# Mutating a minibinder against a Bacillales N-acetylmuramoyl-L-alanine amidase

Target, N-acetylmuramoyl-L-alanine amidase: MAVITGPLLNMMKGENTGGVMMAVVKASSADVDLMARLLRAEAEGEGKQGMLLVGNVGINRVRANCSDFKGLRTIRQMVFQPHAFEAVTHGYFYQRPRESERRLARRNINGERFWPAKFSLWYFKPPGNCPQTWYGQPFVARFRSHCFYQPTGETCENVYNTF

Starting binder: MEKEKLKKELDDLIATAEKLKNNNPTDEEKIELFERFALVIIKIANYYENDEERVEKLRELAKAFFEKDSDEDKKDVLEEVKKVIE

The two are predicted to dock like this:
Amino acid sequence: MAVITGPLLNMMKGENTGGVMMAVVKASSADVDLMARLLRAEAEGEGKQGMLLVGNVGINRVRANCSDFKGLRTIRQMVFQPHAFEAVTHGYFYQRPRESERRLARRNINGERFWPAKFSLWYFKPPGNCPQTWYGQPFVARFRSHCFYQPTGETCENVYNTF
Amino acid sequence: MEKEKLKKELDDLIATAEKLKNNNPTDEEKIELFERFALVIIKIANYYENDEERVEKLRELAKAFFEKDSDEDKKDVLEEVKKVIE
């Protein structure tokens, strides 16, 4: 078996990063920091993969720019979208993130995608089983505490065509 | 220098909040004030990152700011944030 470097490895994981080394959304160092704070506050308890999935959903919201997320063009807008993330109102969000969390944020910003967040625009933590729909949007899968939902084509075809 | 820039940003934020209170702010203006508050708190917490007492106070004030419904109560929280910088 050939040794597979980063870009090909990402493709074998089902992600469509294609080995491009540039950001898929515009991001300053402050945006990386802001995203790292979001990942930690939303999903630190779900491990590194759980944080990557949350960030994948966040990046999808900006890139797809549809449905509940029409008008989101930046990481800052995505993070502070009203009612999107309770974490931004909690004190833990205001504690400096670790370098490990910044690295996860950069992976999201560089377009790495992971099932079940690959096409997902929503996730939430239900008390119990994951509902089969979320306001009409189909369930993809659970990862630990989080249930992930992708849009129907009517709701947002962009998430399936722009990545 | 850094501290003085943070004080200036905080004063500008307070002035903006007062102006918006007096002019029936739009939802977008309220959202921008929320965003600016969060970003200023992040900068202040980073400035005092090795001062656990100040950082904890800032975390409490951030929570209080987001929980307050009235513009006057939010202004009171901002004035308490100024004391953390002093």
């Amino acid at each position: 078996m050939a040794v597979i470097t980063g870009p090909l490895l990402n493709m074998m994981k089902g992600e469509n990063t294609g080995g491009v080394m540039m950001a898929v959304v515009k991001a300053s160092s402050a945006d990386v920091d802001l995203m790292a704070r979001l990942l930690r506050a939303e999903a630190e308890g779900e491990g590194k993969q759980g944080m990557l999935l949350v960030g994948n959903v966040g990046i999808n919201r900006v890139r797809a720019n549809c449905s509940d997320f029409k008008g989101l063009r930046t990481i800052r807008q995505m993070v502070f979208q009203p009612h999107a993330f309770e974490a931004v109102t909690h004190g833990y969000f205001y504690q400096r993130p670790r370098e490990s969390e910044r690295r996860l944020a950069r992976r999201n910003i560089n377009g790495e995608r992971f099932w079940p967040a690959k096409f997902s625009l929503w996730y939430f933590k239900p008390p119990g089983n994951c509902p089969q729909t979320w306001y009409g949007q189909p369930f993809v899968a659970r990862f630990r505490s989080h249930c992930f939902y992708q849009p129907t084509g009517e709701t947002c075809e962009n998430v399936y065509n722009t990545f | 220098m850094e501290k003085e820039k943070l004080k200036k940003e905080l004063d500008d934020l307070i002035a903006t909040a007062e102006k918006l209170k007096n002019n029936n702010p739009t939802d977008e203006e309220k959202i921008e004030l929320f965003e600016r508050f969060a970003l200023v708190i992040i900068k202040i917490a980073n400035y005092y990152e090795n001062d656990e007492e100040r950082v904890e106070k800032l975390r409490e004030l951030a929570k209080a700011f987001f929980e307050k419904d009235s513009d006057e109560d939010k202004k009171d929280v901002l004035e308490e944030v100024k004391k953390v910088i002093e």

All structures and binding outcomes here are computed predictions, and none has been measured.

## Design 1: Ile31Lys, Ile41Tyr, Glu49Gln

Problem. Do these three mutations disrupt the starting binder's association with the target?

Solution. Yes, predicted association is severely disrupted. In the starting binder, Ile31 and Ile41 of helix 2 rest against target Pro82 and Tyr94, while loop residue Glu49 forms a salt bridge with target Arg96. The mutations add charge and bulk at nonpolar contacts and neutralize the bridge. Any could be costly, but no reliable pose emerges to show which.

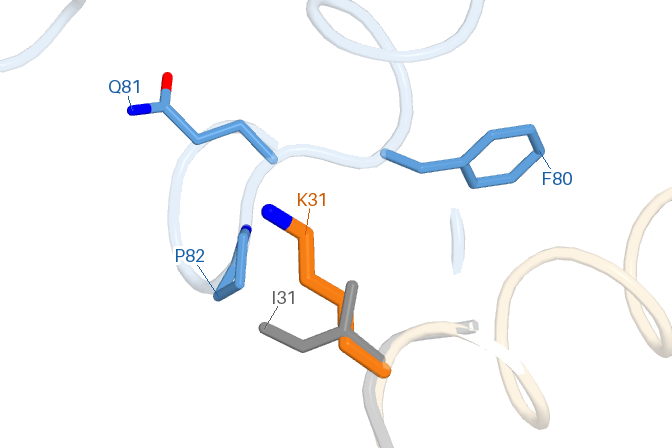
Ile31Lys beside target Phe80, Gln81 and Pro82, with the old side chain gray, the new one orange and target residues blue. Dashes in these pictures mark polar contacts in a single prediction; the discussion ignores those that don't recur across predictions.

## Design 2: Ile42Lys, Glu49Asp, Arg59Tyr, Phe66Trp

Problem. Is binding lower or higher after these mutations?

Solution. Much lower, by prediction, with no trustworthy pose. Originally, binder Ile42 lies against target Arg37 and Tyr94. On helix 3, Arg59 hydrogen-bonds to the backbone of target Gly91, and Phe66 touches target Thr89 and Tyr94. Lys42 may be repelled by target Arg37, and the shorter Asp49 may miss target Arg96, but neither is tested alone.

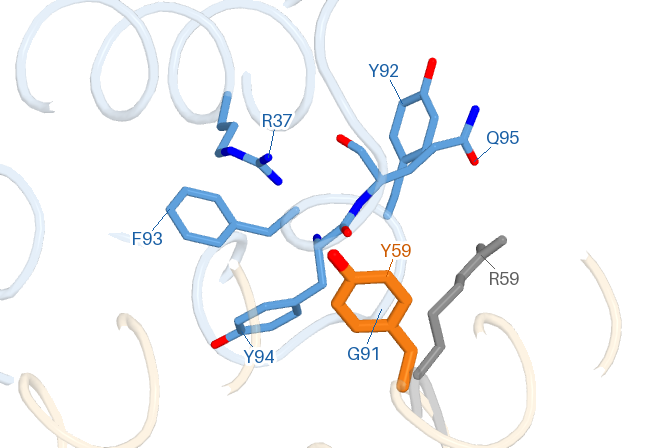
Arg59Tyr near target Arg37, Gly91, Tyr94 and Gln95.

## Design 3: Ala38Ser, Glu49Phe

Problem. Suppose someone swaps in this pair. Is that an upgrade for binding?

Solution. No, a large predicted downgrade, with placement uncertain. Binder Ala38, on helix 2, sits against target Phe80 and Tyr94, where a hydroxyl may be unwelcome. Phe49 also cannot keep the salt bridge to target Arg96.

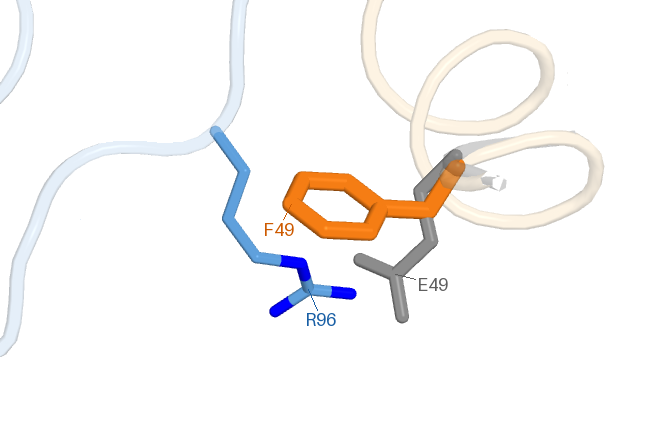
Glu49Phe beside target Arg96.

## Design 4: Ala38Thr, Leu39Ile, Arg59Asp, Phe66Leu

Problem. How do these mutations change engagement with the target?

Solution. They greatly weaken predicted engagement and leave no dependable pose. Binder Leu39 originally meets target Arg76 and Phe80. Branching at positions 38 and 39 may upset that packing, while Asp59 loses arginine's hydrogen-bond donor and Leu66 loses a ring. The starting binder remains the running best.

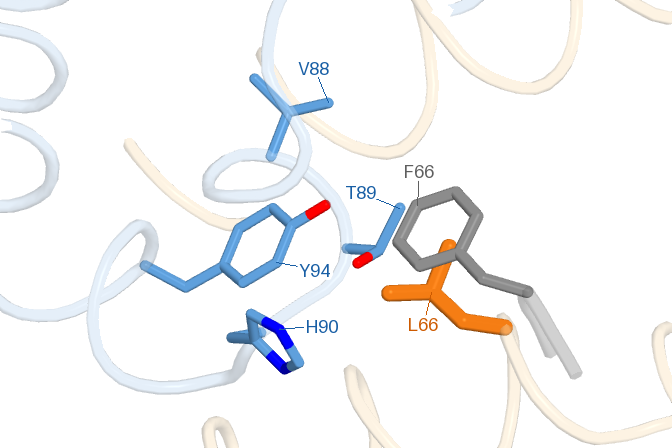
Phe66Leu near target Val88, Thr89, His90 and Tyr94.

## Design 5: Phe34Asn, Asn46Glu

Problem. Does this pair disrupt association?

Solution. No, predicted association is strongly promoted. Both sit on helix 2. Binder Phe34 rests on target Phe80 and Val88, whereas Asn34 hydrogen-bonds to the Phe80 backbone. Glu46 turns a hydrogen bond with target Arg37 and a contact with Arg96 into salt bridges to both, as suits an acid between two arginines.

Binder Ile31 also gains contacts with target Gln77, Phe80 and Gln81, although Ala38 and Leu39 lose some packing. The credit belongs to the pair, which is carried forward as the running best.

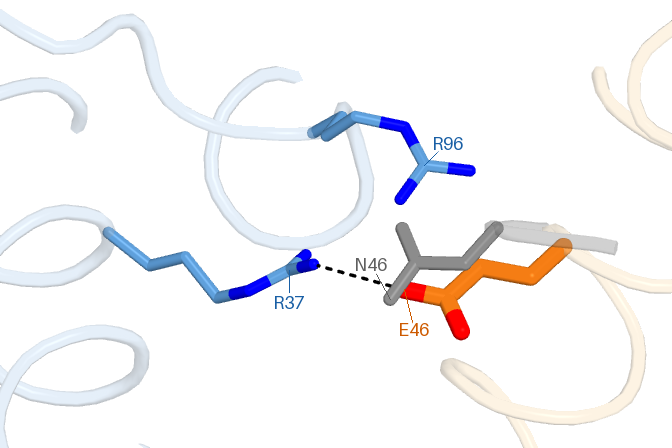
Asn46Glu with target Arg37 and Arg96.

## Design 6: Glu35Gly, Ala38Thr, Lys63Glu, Asp69Asn

Problem. Is binding lower or higher with these mutations?

Solution. Far lower, as modelled. Glycine strips helix 2 of Glu35's salt bridge to target Arg76 and most of its packing on Phe80, and may loosen the helix. Binder Asn34 loses its hydrogen bond, and position 69 its faint contact with target His83. Thr38 gains a hydrogen bond to target Tyr94, and Glu63 one to the Gly91 backbone, but these apparently cannot compensate.

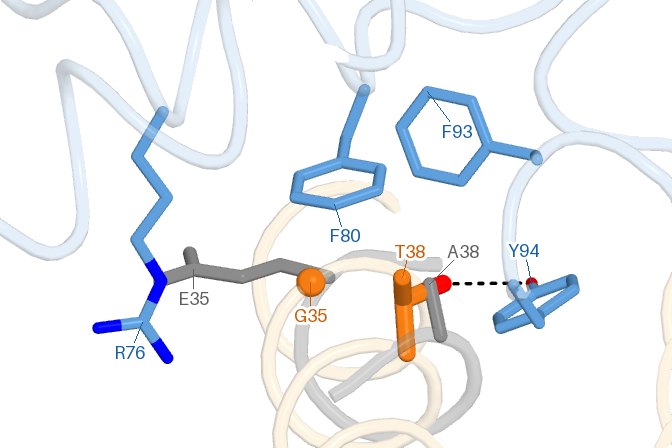
Ala38Thr and Glu35Gly near target Arg76, Phe80, Phe93 and Tyr94.

## Design 7: Glu32Asp, Asn50Gly, Arg59Tyr

Problem. Would swapping in these three be an upgrade?

Solution. Yes, a predicted upgrade, and all three enter the running best. Binder positions 32 and 50 have no lasting target contact before or after. Arg59 touches target Gly91 and Gln95, while Tyr59 lies against Gly91 and Tyr94. Aromatic packing plausibly helps, even as binder Glu46 loses its bridge to target Arg96 in this model. Tyr59 also appears in design 2, so its companions or the earlier background may explain that loss.

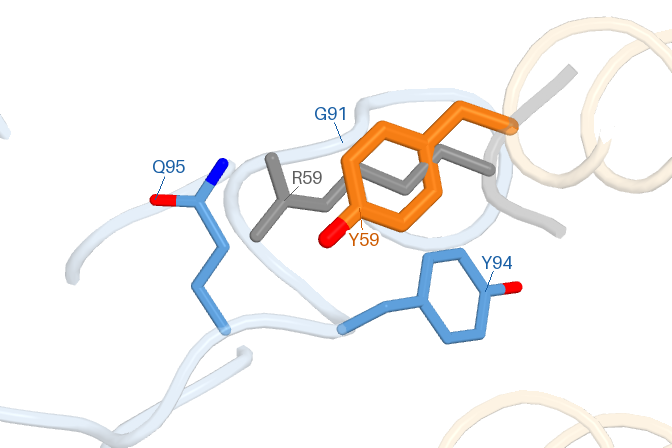
Arg59Tyr with target Gly91, Tyr94 and Gln95.

## Design 8: Lys21Ile, Asp27Gln, Asp76Lys, Glu86Asn

Problem. What do these mutations do to engagement?

Solution. They strengthen predicted engagement, and all four join the running best. Binder Gln27, on helix 2, now grazes target Lys70, Leu72 and Gln81. The other three positions make no persistent target contact, so contacts explain little of the gain.

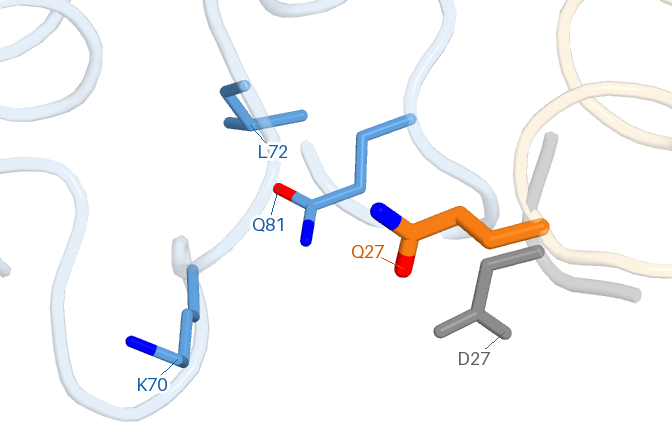
Asp27Gln near target Lys70, Leu72 and Gln81.

## Design 9: Ile31Val, Glu35His, Leu39Lys, Phe66Tyr

Problem. Do these mutations disrupt association?

Solution. Yes, predicted association is disrupted, and the binder docks differently. Val31 loses isoleucine's contacts with target Gln77, Phe80 and Gln81. His35 gives up the bridge to target Arg76 and meets His83 and Thr89 instead. Lys39 reaches target Pro82, and position 66 moves from target Val88 to Thr89, His90 and Tyr94. Losing the anchors at binder positions 31 and 35 may drive the rearrangement.

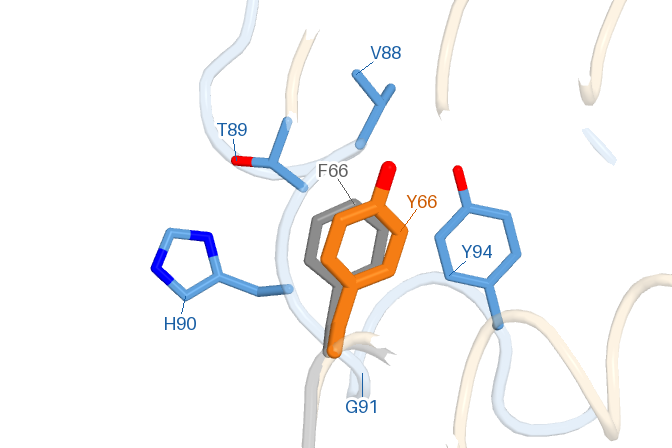
Phe66Tyr near target Val88, Thr89, His90 and Tyr94.

## Design 10: Leu20Phe, Lys30Met

Problem. Is binding lower or higher after this pair?

Solution. Much lower in the prediction. Binder Lys30, on helix 2, leans on target Pro82, which Met30 only brushes. Position 20, on helix 1, stays off the interface, yet the pose shifts, and binder Ile31, Glu35 and Ala38 each lose a packing contact. The bulkier Phe20 might disturb the binder's own helices, though the contacts do not establish this.

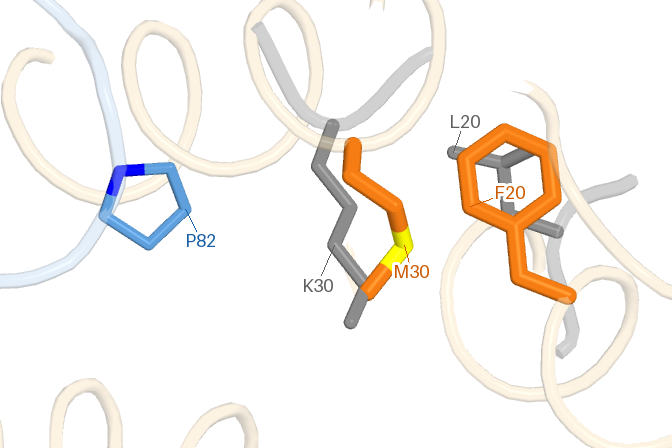
Lys30Met and Leu20Phe, with target Pro82.

## Design 11: Tyr48Phe, Glu67Lys

Problem. Suppose these two are swapped in. Is that an upgrade?

Solution. No, more of a wash in the prediction, so neither is kept. Binder position 48 remains clear of the target. On helix 3, Lys67 forms a new salt bridge with target Glu86, perhaps worth little because water competes for such charges.

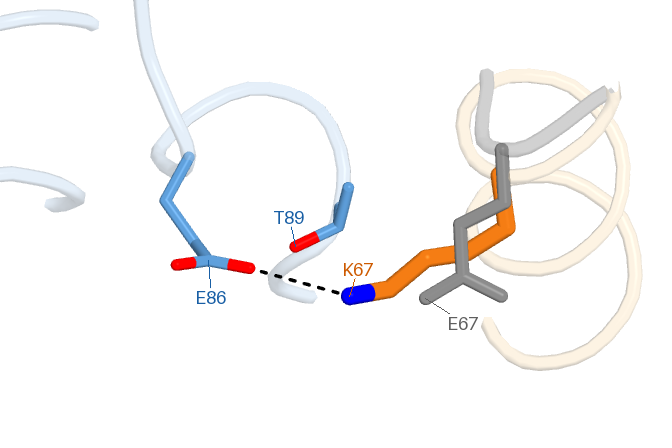
Glu67Lys near target Glu86 and Thr89.

## Design 12: Lys30His, Asn34Asp, Glu46Asn, Asp69Ser

Problem. How do these mutations alter engagement?

Solution. They sharply weaken modelled engagement. His30 leaves target Pro82. Asp34, lacking asparagine's amide donor, loses the hydrogen bond to target Phe80. Neutral Asn46 forfeits the bridge to target Arg96, which is present again in the running best, and Ser69 drops a hydrogen bond to target His83. These losses probably add up, though their shares are unknown.

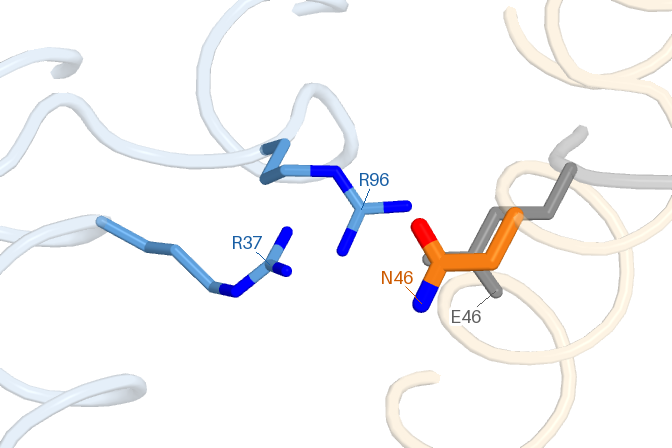
Glu46Asn with target Arg37 and Arg96.

## Design 13: Glu35Met, Ala38Val, Leu39Trp, Glu46Asn

Problem. Does this set disrupt association?

Solution. Yes, predicted association is badly disrupted, and the pose changes. Met35 and Asn46 remove the salt bridges to target Arg76 and Arg96. Val38 touches target Phe80 and Val88, Trp39 finds Pro82, and Asn46 hydrogen-bonds to Arg76 instead. This suggests that the two glutamates help align helix 2, though added bulk may also displace it.

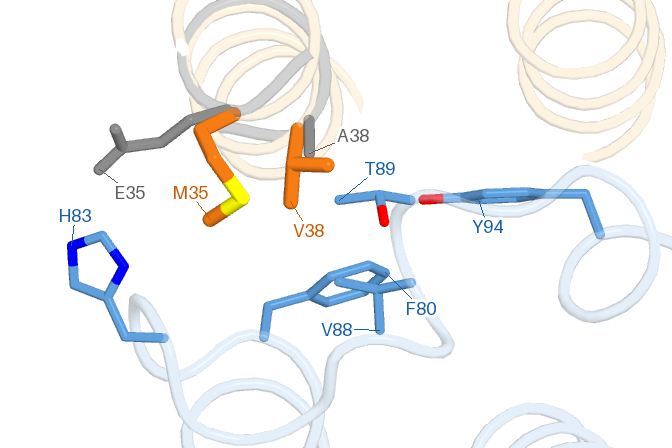
Ala38Val and Glu35Met near target Phe80, His83, Val88 and Thr89.

## Design 14: Lys30Met, Ala45Leu, Glu67Lys

Problem. Is binding lower or higher with these three?

Solution. Neither; predicted binding is essentially the same, and the running best stands. Leu45, on helix 2, packs against target Tyr94 where alanine scarcely reaches, but binder Tyr59 loses that contact, so the effects may cancel. Lys67 again pairs with target Glu86. Met30 again only skims target Pro82, and its tolerance here points toward Leu20Phe as the likelier cause in design 10.

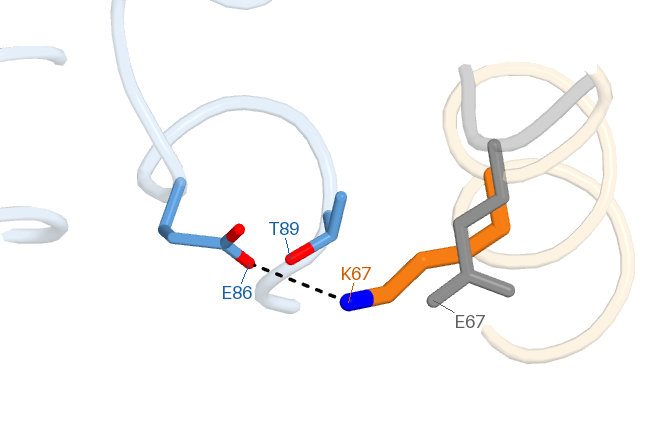
Glu67Lys beside target Glu86 and Thr89.

## Design 15: Ala38Asp, Asp69Asn

Problem. Would this pair be an upgrade?

Solution. No, a steep predicted downgrade, without a reliable pose. Asp38 would put a charge where alanine packs against target Phe80, and Asn69 may weaken the loop's hydrogen bond to target His83. Every design replacing Ala38 fares far worse, suggesting a tight nonpolar site, although each carries other mutations.

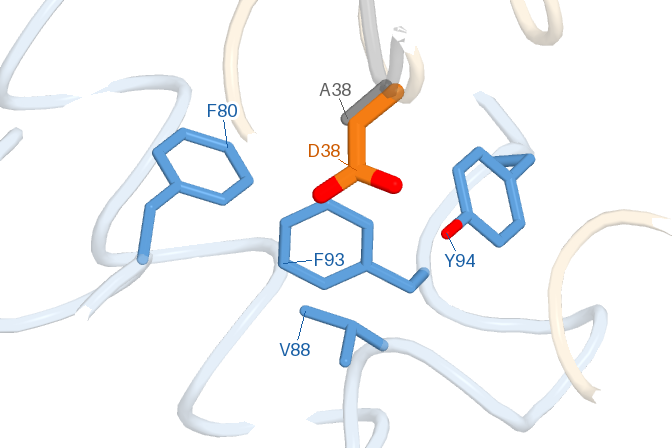
Ala38Asp near target Phe80, Val88, Phe93 and Tyr94.

## What the target wants

The overall best is design 8, with a confidently modelled interface and far better predicted binding than the start. It carries Lys21Ile, Asp27Gln, Glu32Asp, Phe34Asn, Asn46Glu, Asn50Gly, Arg59Tyr, Asp76Lys and Glu86Asn.

Final binder: MEKEKLKKELDDLIATAEKLINNNPTQEEKIDLNERFALVIIKIAEYYEGDEERVEKLYELAKAFFEKDSDEDKKKVLEEVKKVIN

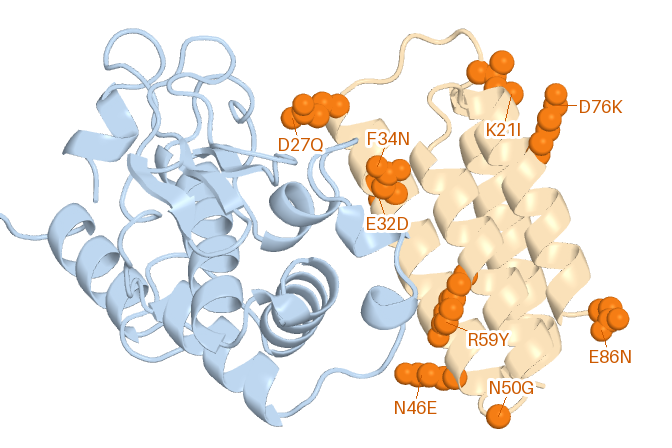
The final complex, with the target pale blue, the binder pale orange and side chains that differ from the start as orange spheres.

The predictions favor a binder that covers target Phe80 and Tyr94, with acids on either side. Around Phe80, they favor nonpolar Ile31, small Ala38 and an amide at Asn34 to donate a hydrogen bond to the target backbone. Around Tyr94, they favor nonpolar Ile41, Ile42 and Ala62, with aromatic Tyr59. Binder Glu35 and Glu46 pair with target Arg76 and Arg96. At the edges, binder Lys30, Lys63, Phe66 and Asp69 meet target Pro82, Thr89, Val88 and His83, respectively.

The predictions disfavor removing either glutamate or the Asn34 donor, enlarging or charging position 38, and placing lysine at 31 or 42, though all these lessons come from combined mutations. Extra contacts at binder positions 45 and 67 bring no evident predicted gain.